Student: The binder covers a surface of helices and loops, mixing aromatic and charged side chains, on a small CPxCG-related zinc finger protein from Acrocarpospora.

The target sequence is: MAYADWLAIYDRSYEDPPSTNIAECPDCGARELRLAFVQDTWNPERGVPRFWCGSCLTGIFFCGFTMPENATVVSAAEIPNFRIISPDD

The starting antibody Fv is: VH: QVQLVQSGGGVVQPRRSLRLSCAASGFTFSKYAMHWVRQAPGKGLEWVAVISYDGSEKYYADSVKGRFTVSRDNSKNTLYLQMNSLRAEDTSVYYCARELHESDEDLFATLDLGTWGQGTLVTVSS VL: QPVLTQPPSASGSPGQRVTISCSGSSSRFKRSFVNWYQQLPGTAPKLLIYSNYKRPSGVPDRFSGSKSGTSASLAISGLQSEDEAVYYCAAPSRDRGQGVVFGGGTKLTVL

This is the structural model for those sequences.
């Protein structure tokens, strides 16, 4: 239901990071979306994207992907707990 | 030497059950996610299941979800596949496979299938 | 998940270079790391290439991989008769890594 909306914004944010700043959260409408990557220990080119709203703490995450240039790399501890939207929900 | 030795295959009738085993040696089993992959005779590879290093996460292909259960016993260095409600289309050689690298606490799996067992044939026939 | 498309067959003569393609169109595939597996006749698959281009220990450097957007490629240079096998590409089948999809396989014949 909501997953496709989250995925579309994520795809845009990945390709064009500044667009993240003006995008509205699909769930609450706030302009508080964040994209950060947890870097893989064994392959530094790979990062697990985390994409969430800082206002309502809802978001999605993925398997490890190629990180874009200028990716924001963080530790998992720096990412807040957020409610995960799943394609199976 | 890293080894995966499989057992438990055979011929079974439809709607019956079978449990496959995959015994690991030569590495710290409890640090690796494990996979099951199958191959029908004359066909390509089909991923079946994955289980996290501690068994806390399990995922299945849609074709087997609800019928197959992956499990592991880290004290025995053994991976299992419980196959219930077997169908003719489950006839395959079943491989266990180990992830290439140790699991990271922050990543479920990298899906790099580094070491493979020898395979075991399961035939489901009337 | 969309199918990973490989040609069903390929061929080359000893000493030549052959390439095998693997195509996917989803945004997931575009960003994914692709693996290649070699399956010699009557044997289990063997990881040949991971992370698009990396070779596990013991895989000769005449095997190489690359990826560009919707397409991945396995190249085999200095082709040898023992390279006759089926080659499978693989990628994540779901966004959160809850599965693997394999291509249909390419049967390589060495003439």
């Amino acid at each position: 239901m909501a997953y496709a909306d989250w995925l579309a914004i994520y795809d845009r944010s990945y390709e064009d990071p500044p667009s993240t700043n003006i995008a509205e959260c699909p769930d609450c409408g706030a302009r508080e979306l964040r994209l950060a990557f947890v870097q893989d220990t064994w392959n530094p080119e790979r990062g697990v994207p985390r994409f969430w709203c800082g206002s309502c703490l809802t978001g999605i995450f993925f398997c490890g992907f190629t990180m874009p240039e200028n990716a924001t790399v963080v530790s998992a501890a720096e990412i807040p707990n957020f409610r995960i939207i799943s394609p199976d929900d | 030497q890293v080894q995966l030795v499989q057992s438990g295959g055979g011929v079974v009738q439809p709607r019956r059950s079978l449990r496959l085993s995959c015994a690991a040696s030569g590495f710290t089993f409890s640090k690796y996610a494990m996979h099951w992959v199958r191959q029908a005779p004359g066909k390509g590879l089909e991923w079946v299941a994955v289980i996290s290093y501690d068994g806390s996460e399990k995922y299945y292909a849609d074709s087997v979800k609800g019928r197959f259960t992956v499990s592991r016993d880290n004290s025995k260095n053994t991976l299992y596949l419980q196959m219930n409600s077997l169908r003719a289309e489950d006839t395959s050689v079943y491989y266990c496979a180990r992830e290439l690298h140790e699991s990271d606490e922050d990543l479920f799996a990298t899906l790099d299938l580094g070491t493979w067992g020898q395979g075991t044939l399961v035939t489901v026939s009337s | 998940q969309p199918v990973l498309t490989q040609p069903p067959s390929a061929s080359g003569s000893p000493g030549q270079r052959v390439t095998i393609s693997c195509s996917g169109s989803s945004s997931r595939f575009k960003r994914s790391f692709v693996n290649w597996y070699q399956q010699l006749p009557g044997t289990a698959p063997k990881l040949l290439i991971y992370s698009n281009y990396k070779r596990p220990s013991g895989v000769p450097d005449r095997f190489s991989g690359s990826k560009s957007g919707t397409s991945a490629s396995l190249a085999i240079s200095g082709l040898q008769s023992e390279d006759e096998a089926v080659y499978y590409c693989a990628a994540p089948s779901r966004d959160r890594g809850q599965g693997v999809v394999f291509g249909g396989g390419t049967k390589l014949t060495v003439l």

Tutor: Every structure and effect here is computed, not measured, and rests on how a predictive model rates the interface. Binder residues carry HC or LC, for heavy or light chain, and unlabelled residues are the target's. Numbering runs sequentially along each chain rather than by an antibody scheme.

Student: What does the first round, HC H101Y + LC R96F, do?

Tutor: The modelled interaction gets weaker. In CDR-H3, HC Tyr101 rests against Trp42 as histidine did. In CDR-L3, LC Phe96 keeps Phe61 and adds Phe62, but gives up arginine's hydrogen bond to Ser86.

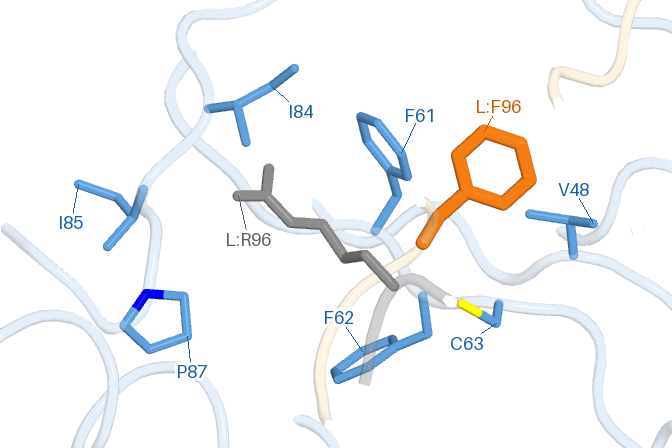
LC R96F near Phe61 and Phe62, with the old side chain gray, the new one orange and target residues blue. These views use one predicted model apiece and draw its polar contacts as dashes; the discussion ignores those that don't recur across predictions.

Student: And LC D95V + LC R96F?

Tutor: The calculation disfavors it. LC Val95 still touches Phe62 but loses aspartate's hydrogen bonds to Tyr3 and the Cys63 backbone, while LC Phe96 lies against Ile84, Ser86 and Pro87.

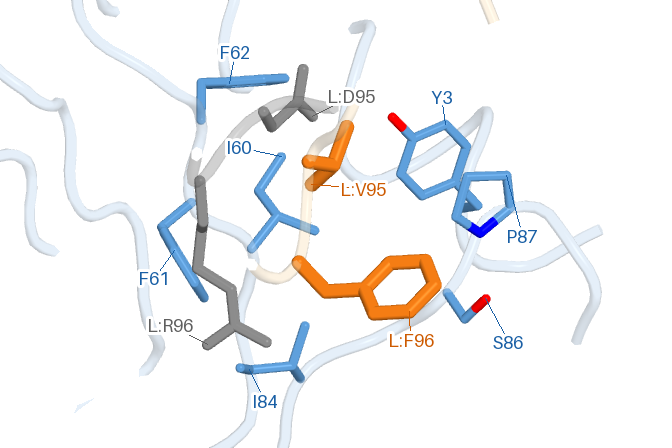
LC D95V + LC R96F near Tyr3, Phe62 and Pro87, with the old binder overlaid on the new pose.

Student: What about LC Y53V + LC G97F?

Tutor: It is predicted to be deleterious, so the starting design stays. In CDR-L2, valine loses tyrosine's hydrogen bond and packing with Glu45, and LC Phe97 only grazes Cys63 and Ser86.

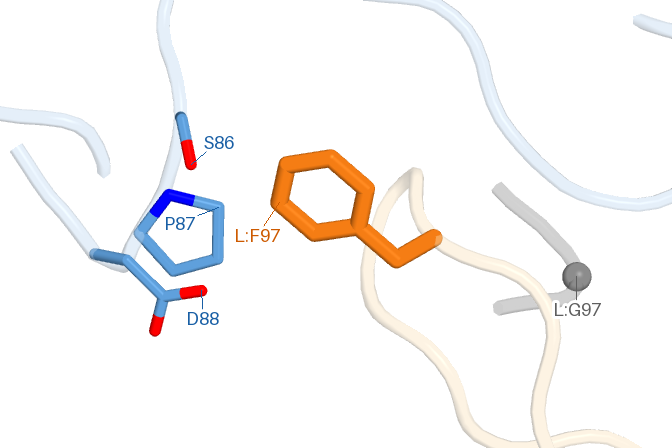
LC G97F near Ser86, Pro87 and Asp88, with the old binder overlaid on the new pose.

Student: How does HC L107Q + HC F108P fare in CDR-H3?

Tutor: The modelled interaction gets stronger, making this the best design so far. HC Leu107 lay against Asp40 and Val48; in a shifted pose, glutamine hydrogen-bonds to Thr41 and the backbones of Gln39 and Thr41. HC Pro108 covers Val48, whereas phenylalanine had no lasting contact. An amide plausibly suits this polar loop, though the mutations share the credit.

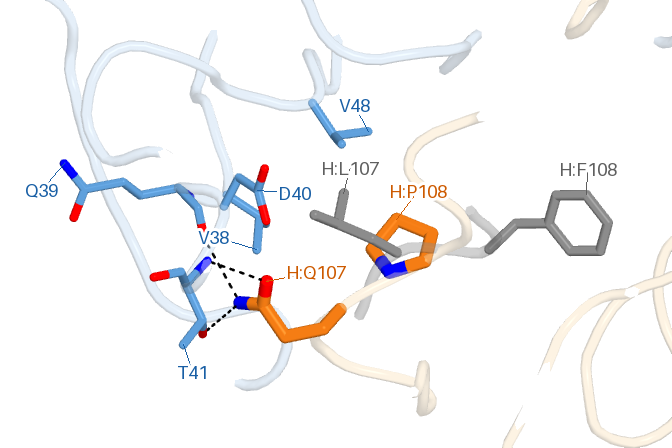
HC L107Q + HC F108P beside Gln39, Thr41 and Val48.

Student: Building on that, HC P108L + LC F33M?

Tutor: The pair is predicted to be neutral and is not kept. HC Leu108 loses Val48, and in CDR-L1, LC Met33 loses Phe65. The pose shifts, and a salt bridge from HC Asp112 to Arg46 may help compensate.

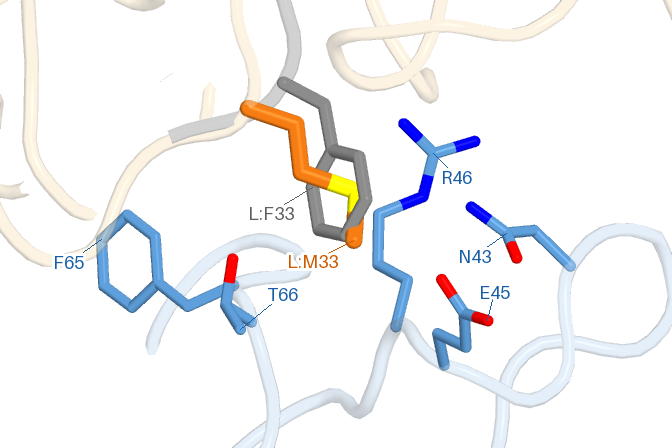
LC F33M among Glu45, Arg46, Phe65 and Thr66.

Student: What happens with HC Q107D + HC T110D?

Tutor: It is strongly disfavored by the calculation. HC Gln107 bonded to Gln39 and Thr41, and HC Thr110 to Arg46, but the mutant cannot be placed reliably. Repulsion between the new carboxylates and Asp40 is only a guess.

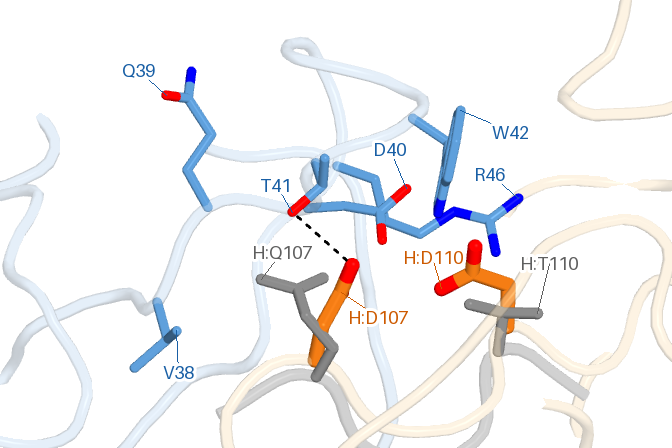
HC Q107D + HC T110D with Asp40, Thr41 and Arg46.

Student: And HC L111V + LC R94K?

Tutor: The modelled interaction weakens. The shorter HC Val111 loses Cys63. In CDR-L3, LC Arg94 paired with Asp11, bonded to Tyr3 and lay against Leu7, Phe62 and Phe65; lysine, in a shifted pose, merely brushes Cys63. Positive charge alone seems insufficient there.

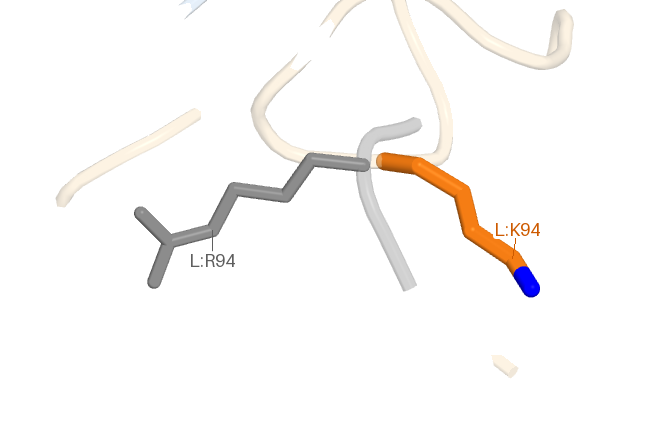
LC R94K, with the old binder overlaid on the new pose and no target residue close enough to draw.

Student: What of LC F33M + LC G97D?

Tutor: The prediction is deleterious. Methionine again misses Phe65, and LC Asp97 loses glycine's backbone hydrogen bond to Tyr3. Glycine may allow a loop shape that side chains hinder.

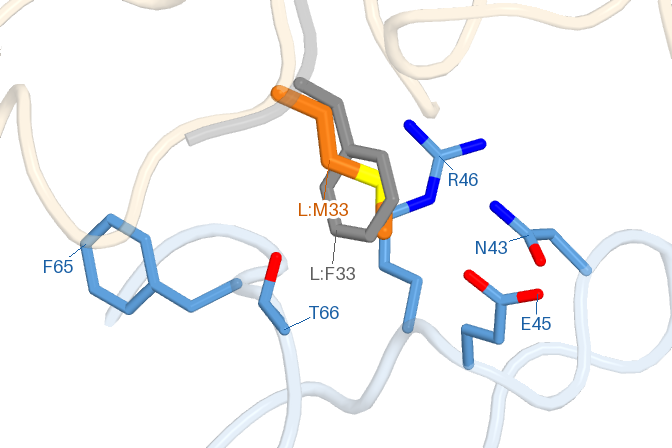
LC F33M near Arg46, Phe65 and Thr66.

Student: How about HC Y59A + LC S93P?

Tutor: The modelled interaction gets much weaker. Direct contacts explain little: HC position 59, in CDR-H2, has no stable contact either way, and LC Ser93 only grazed Cys63. Proline loses that touch and might distort CDR-L3.

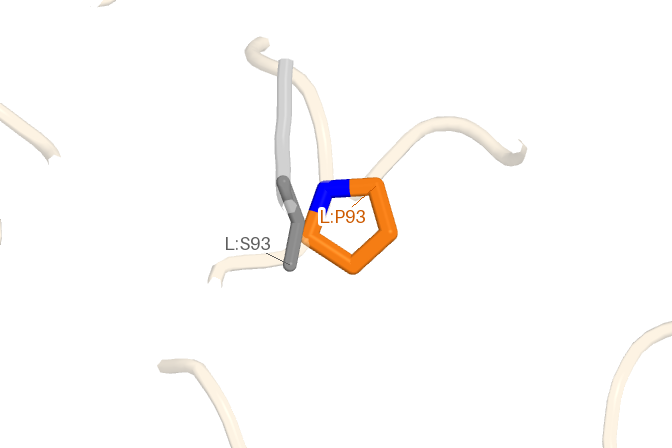
LC S93P, with no target residue close enough to draw.

Student: What does HC Q107K + LC F33N give?

Tutor: The calculation disfavors it heavily. It removes the glutamine that bonds to Thr41 and the ring lying against Glu45, Arg46, Phe65 and Thr66. No trustworthy pose emerges, so the new contacts are unknown.

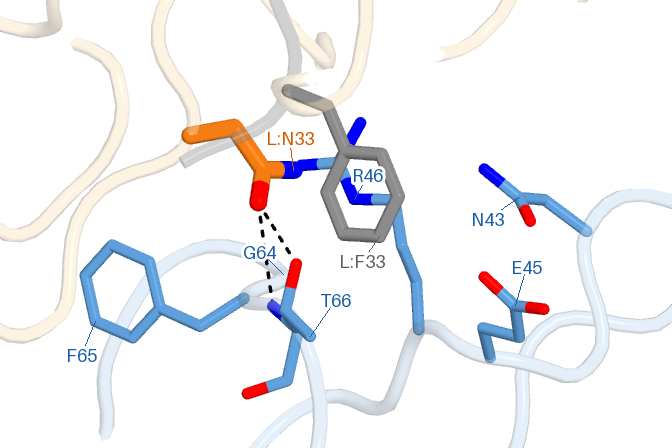
LC F33N with Glu45, Arg46 and Phe65.

Student: And HC Y59I + LC R96L?

Tutor: This is predicted to be strongly deleterious. LC Leu96 trades arginine's salt bridge with Asp88 for packing against Tyr3, Phe61 and Pro87. HC Ile59 makes no lasting contact. Both replacements of HC Tyr59 accompany large losses, suggesting a structural role, but neither is isolated.

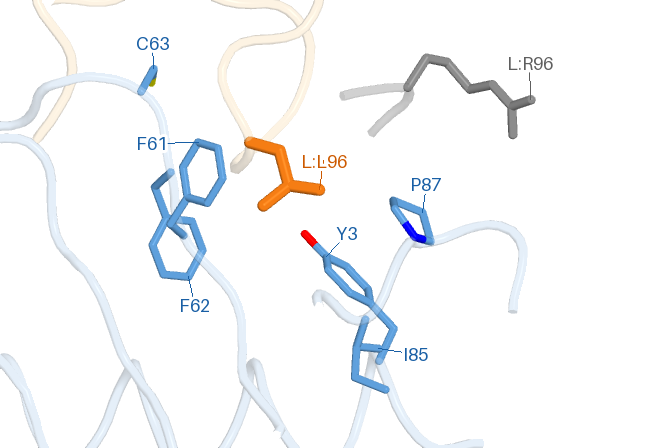
LC R96L near Tyr3, Phe61 and Pro87, with the old binder overlaid on the new pose.

Student: Back in CDR-H3, HC E102H + HC T110I?

Tutor: A far weaker modelled interaction results. HC His102 meets Trp42 more fully than glutamate did. HC Ile110 still touches Arg46 but loses the backbone hydrogen bond to it, and sets a nonpolar group against charged Asp40, which may be costly.

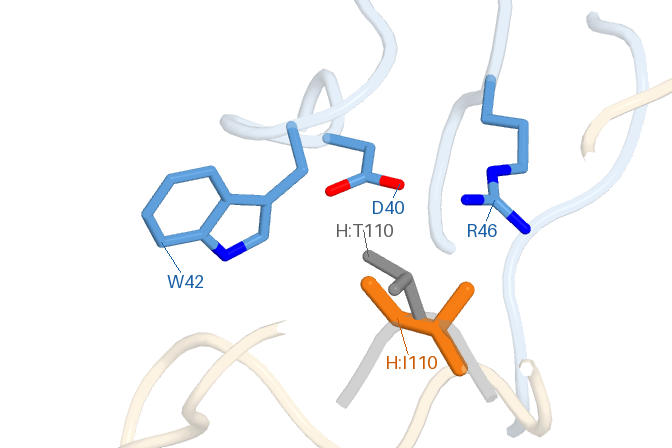
HC T110I beside Asp40, Trp42 and Arg46.

Student: What about LC Y53K + LC Q98N?

Tutor: It is disfavored by the calculation. LC Lys53 gains a salt bridge with Glu45, which tyrosine no longer contacts in this background. However, LC Asn98 loses glutamine's light touch on Phe62 and Cys63, and the framework's HC Lys65 parts from Asp88.

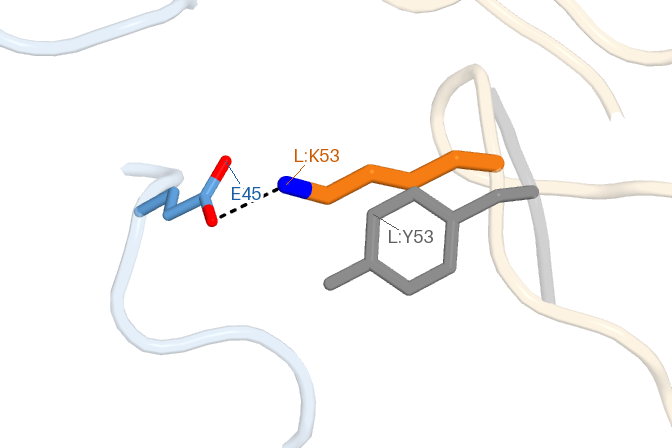
LC Y53K beside Glu45.

Student: In CDR-L1, LC R31K + LC F33L?

Tutor: That weakens the modelled interaction. LC Arg31 formed salt bridges with Asp11 and Glu15, lay against Tyr14 and Phe65, and bonded to Thr66; lysine keeps only Tyr14. LC Leu33 keeps only Arg46. The flat guanidinium and phenyl groups probably span this surface better.

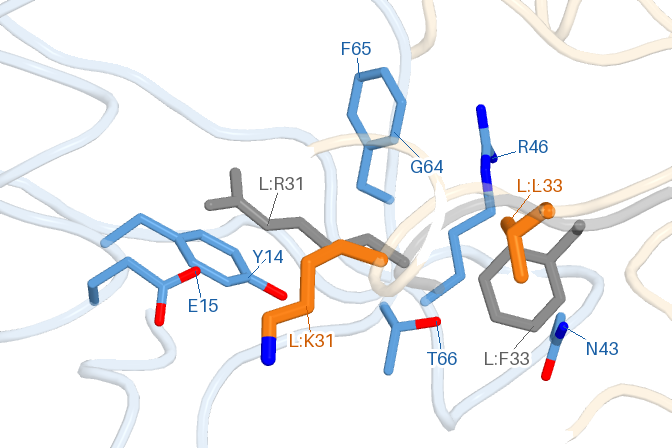
LC R31K + LC F33L near Tyr14, Glu15, Arg46 and Phe65.

Student: And LC S93V + LC G97A?

Tutor: The predicted effect is deleterious. LC Val93 has no stable contact, and LC Ala97 exchanges the backbone bond to Tyr3 for one to Cys63. LC Ser32 and LC Pro92 both leave Phe65, which may explain the loss.

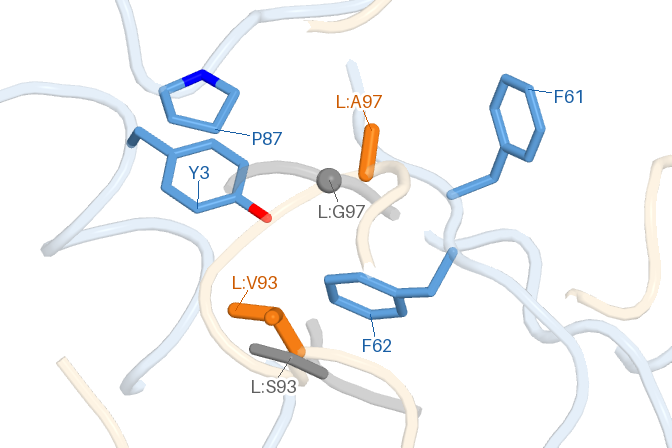
LC S93V + LC G97A near Tyr3, Phe61 and Phe62.

Student: How does LC R94Y + LC Q98N fare?

Tutor: The calculation favors it, and it becomes the best design so far. LC Tyr94 keeps arginine's contacts with Tyr3, Leu7, Phe62 and Phe65, adds Tyr10, and replaces the Asp11 salt bridge with a hydrogen bond. A ring with a hydroxyl seems suited to a hydrophobic patch with an acidic rim. LC Asn98 meets Phe62 and bonds to the Cys63 backbone, which it does not do alongside LC Y53K, so its role appears to depend on context.

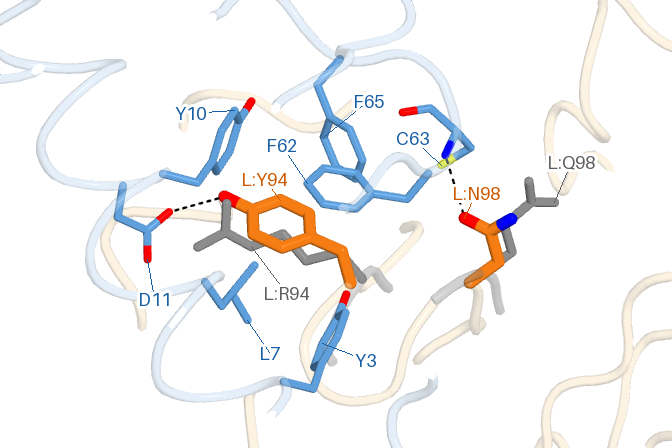
LC R94Y + LC Q98N among Leu7, Tyr10, Asp11, Phe62 and Cys63.

Student: From there, HC A109V + LC S32A?

Tutor: It is predicted to be beneficial and is carried forward. The contacts do not show why: HC Val109 still grazes Cys63, and LC Ala32 touches Phe65 as serine did. Elsewhere, LC Lys54 gains a hydrogen bond to Asn43, while some CDR-H3 contacts disappear.

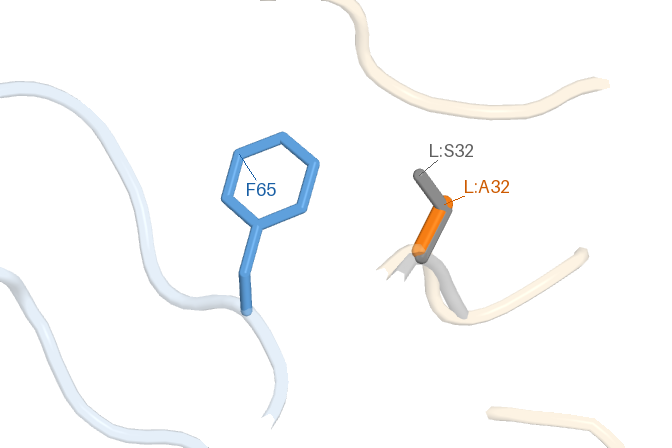
LC S32A beside Phe65.

Student: And HC D104I + LC D95V?

Tutor: The modelled interaction becomes much weaker. The aspartates made little contact, whereas HC Ile104 reaches Thr41 and Trp42, and LC Val95 meets Tyr3 and Pro87. Yet CDR-H3 loses packing against Asp40, Cys63 and Ala76, perhaps outweighing those gains.

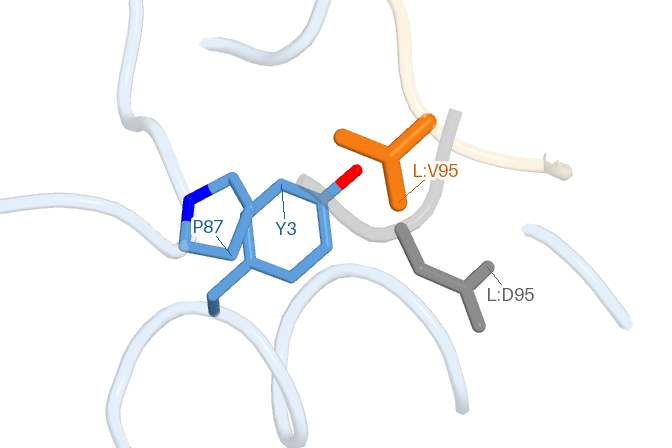
LC D95V near Tyr3 and Pro87, with the old binder overlaid on the new pose.

Student: Which design is best overall?

Tutor: The one carrying HC L107Q + HC F108P + HC A109V + LC S32A + LC R94Y + LC Q98N. Its modelled interaction is far stronger than the starting design's, and its interface is confidently predicted.

Its sequence is: VH: QVQLVQSGGGVVQPRRSLRLSCAASGFTFSKYAMHWVRQAPGKGLEWVAVISYDGSEKYYADSVKGRFTVSRDNSKNTLYLQMNSLRAEDTSVYYCARELHESDEDQPVTLDLGTWGQGTLVTVSS VL: QPVLTQPPSASGSPGQRVTISCSGSSSRFKRAFVNWYQQLPGTAPKLLIYSNYKRPSGVPDRFSGSKSGTSASLAISGLQSEDEAVYYCAAPSYDRGNGVVFGGGTKLTVL

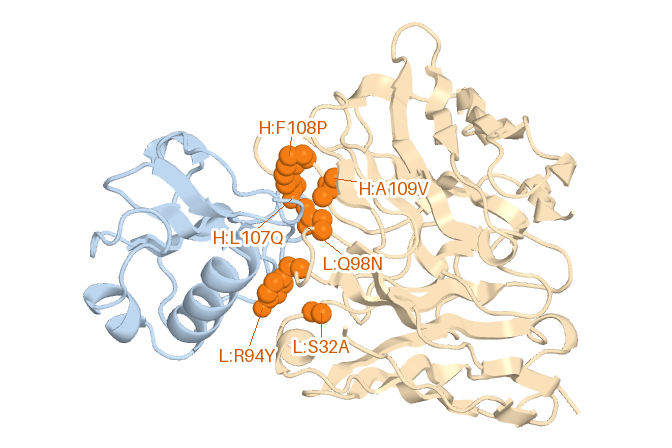
The final complex, with the target pale blue, the binder pale orange and side chains that differ from the start as orange spheres.

Student: So what does this target want from a binder?

Tutor: With mutations made in pairs, individual preferences remain inferences. The predictions favor aromatic rings around Phe65, from LC Phe33 and LC Tyr94, with small LC Ala32 alongside. They favor arginine at LC 31 to reach Asp11 and Glu15, supported by charge pairs from HC Asp112 to Arg46 and HC Lys65 to Asp88. Neutral amides suit the target's loops: in the final model, HC Gln107 bonds to Asp40 and LC Asn98 to the Cys63 backbone. Nonpolar HC Pro108 and HC Leu111 cover Phe61 and Cys63.

The predictions also favor keeping HC Tyr59, HC Thr110, LC Ser93 and LC Gly97. They disfavor a charge at HC 107, lysine at LC 31 or LC 94, and hydrophobic replacements for LC Asp95 and LC Arg96, even where those add packing.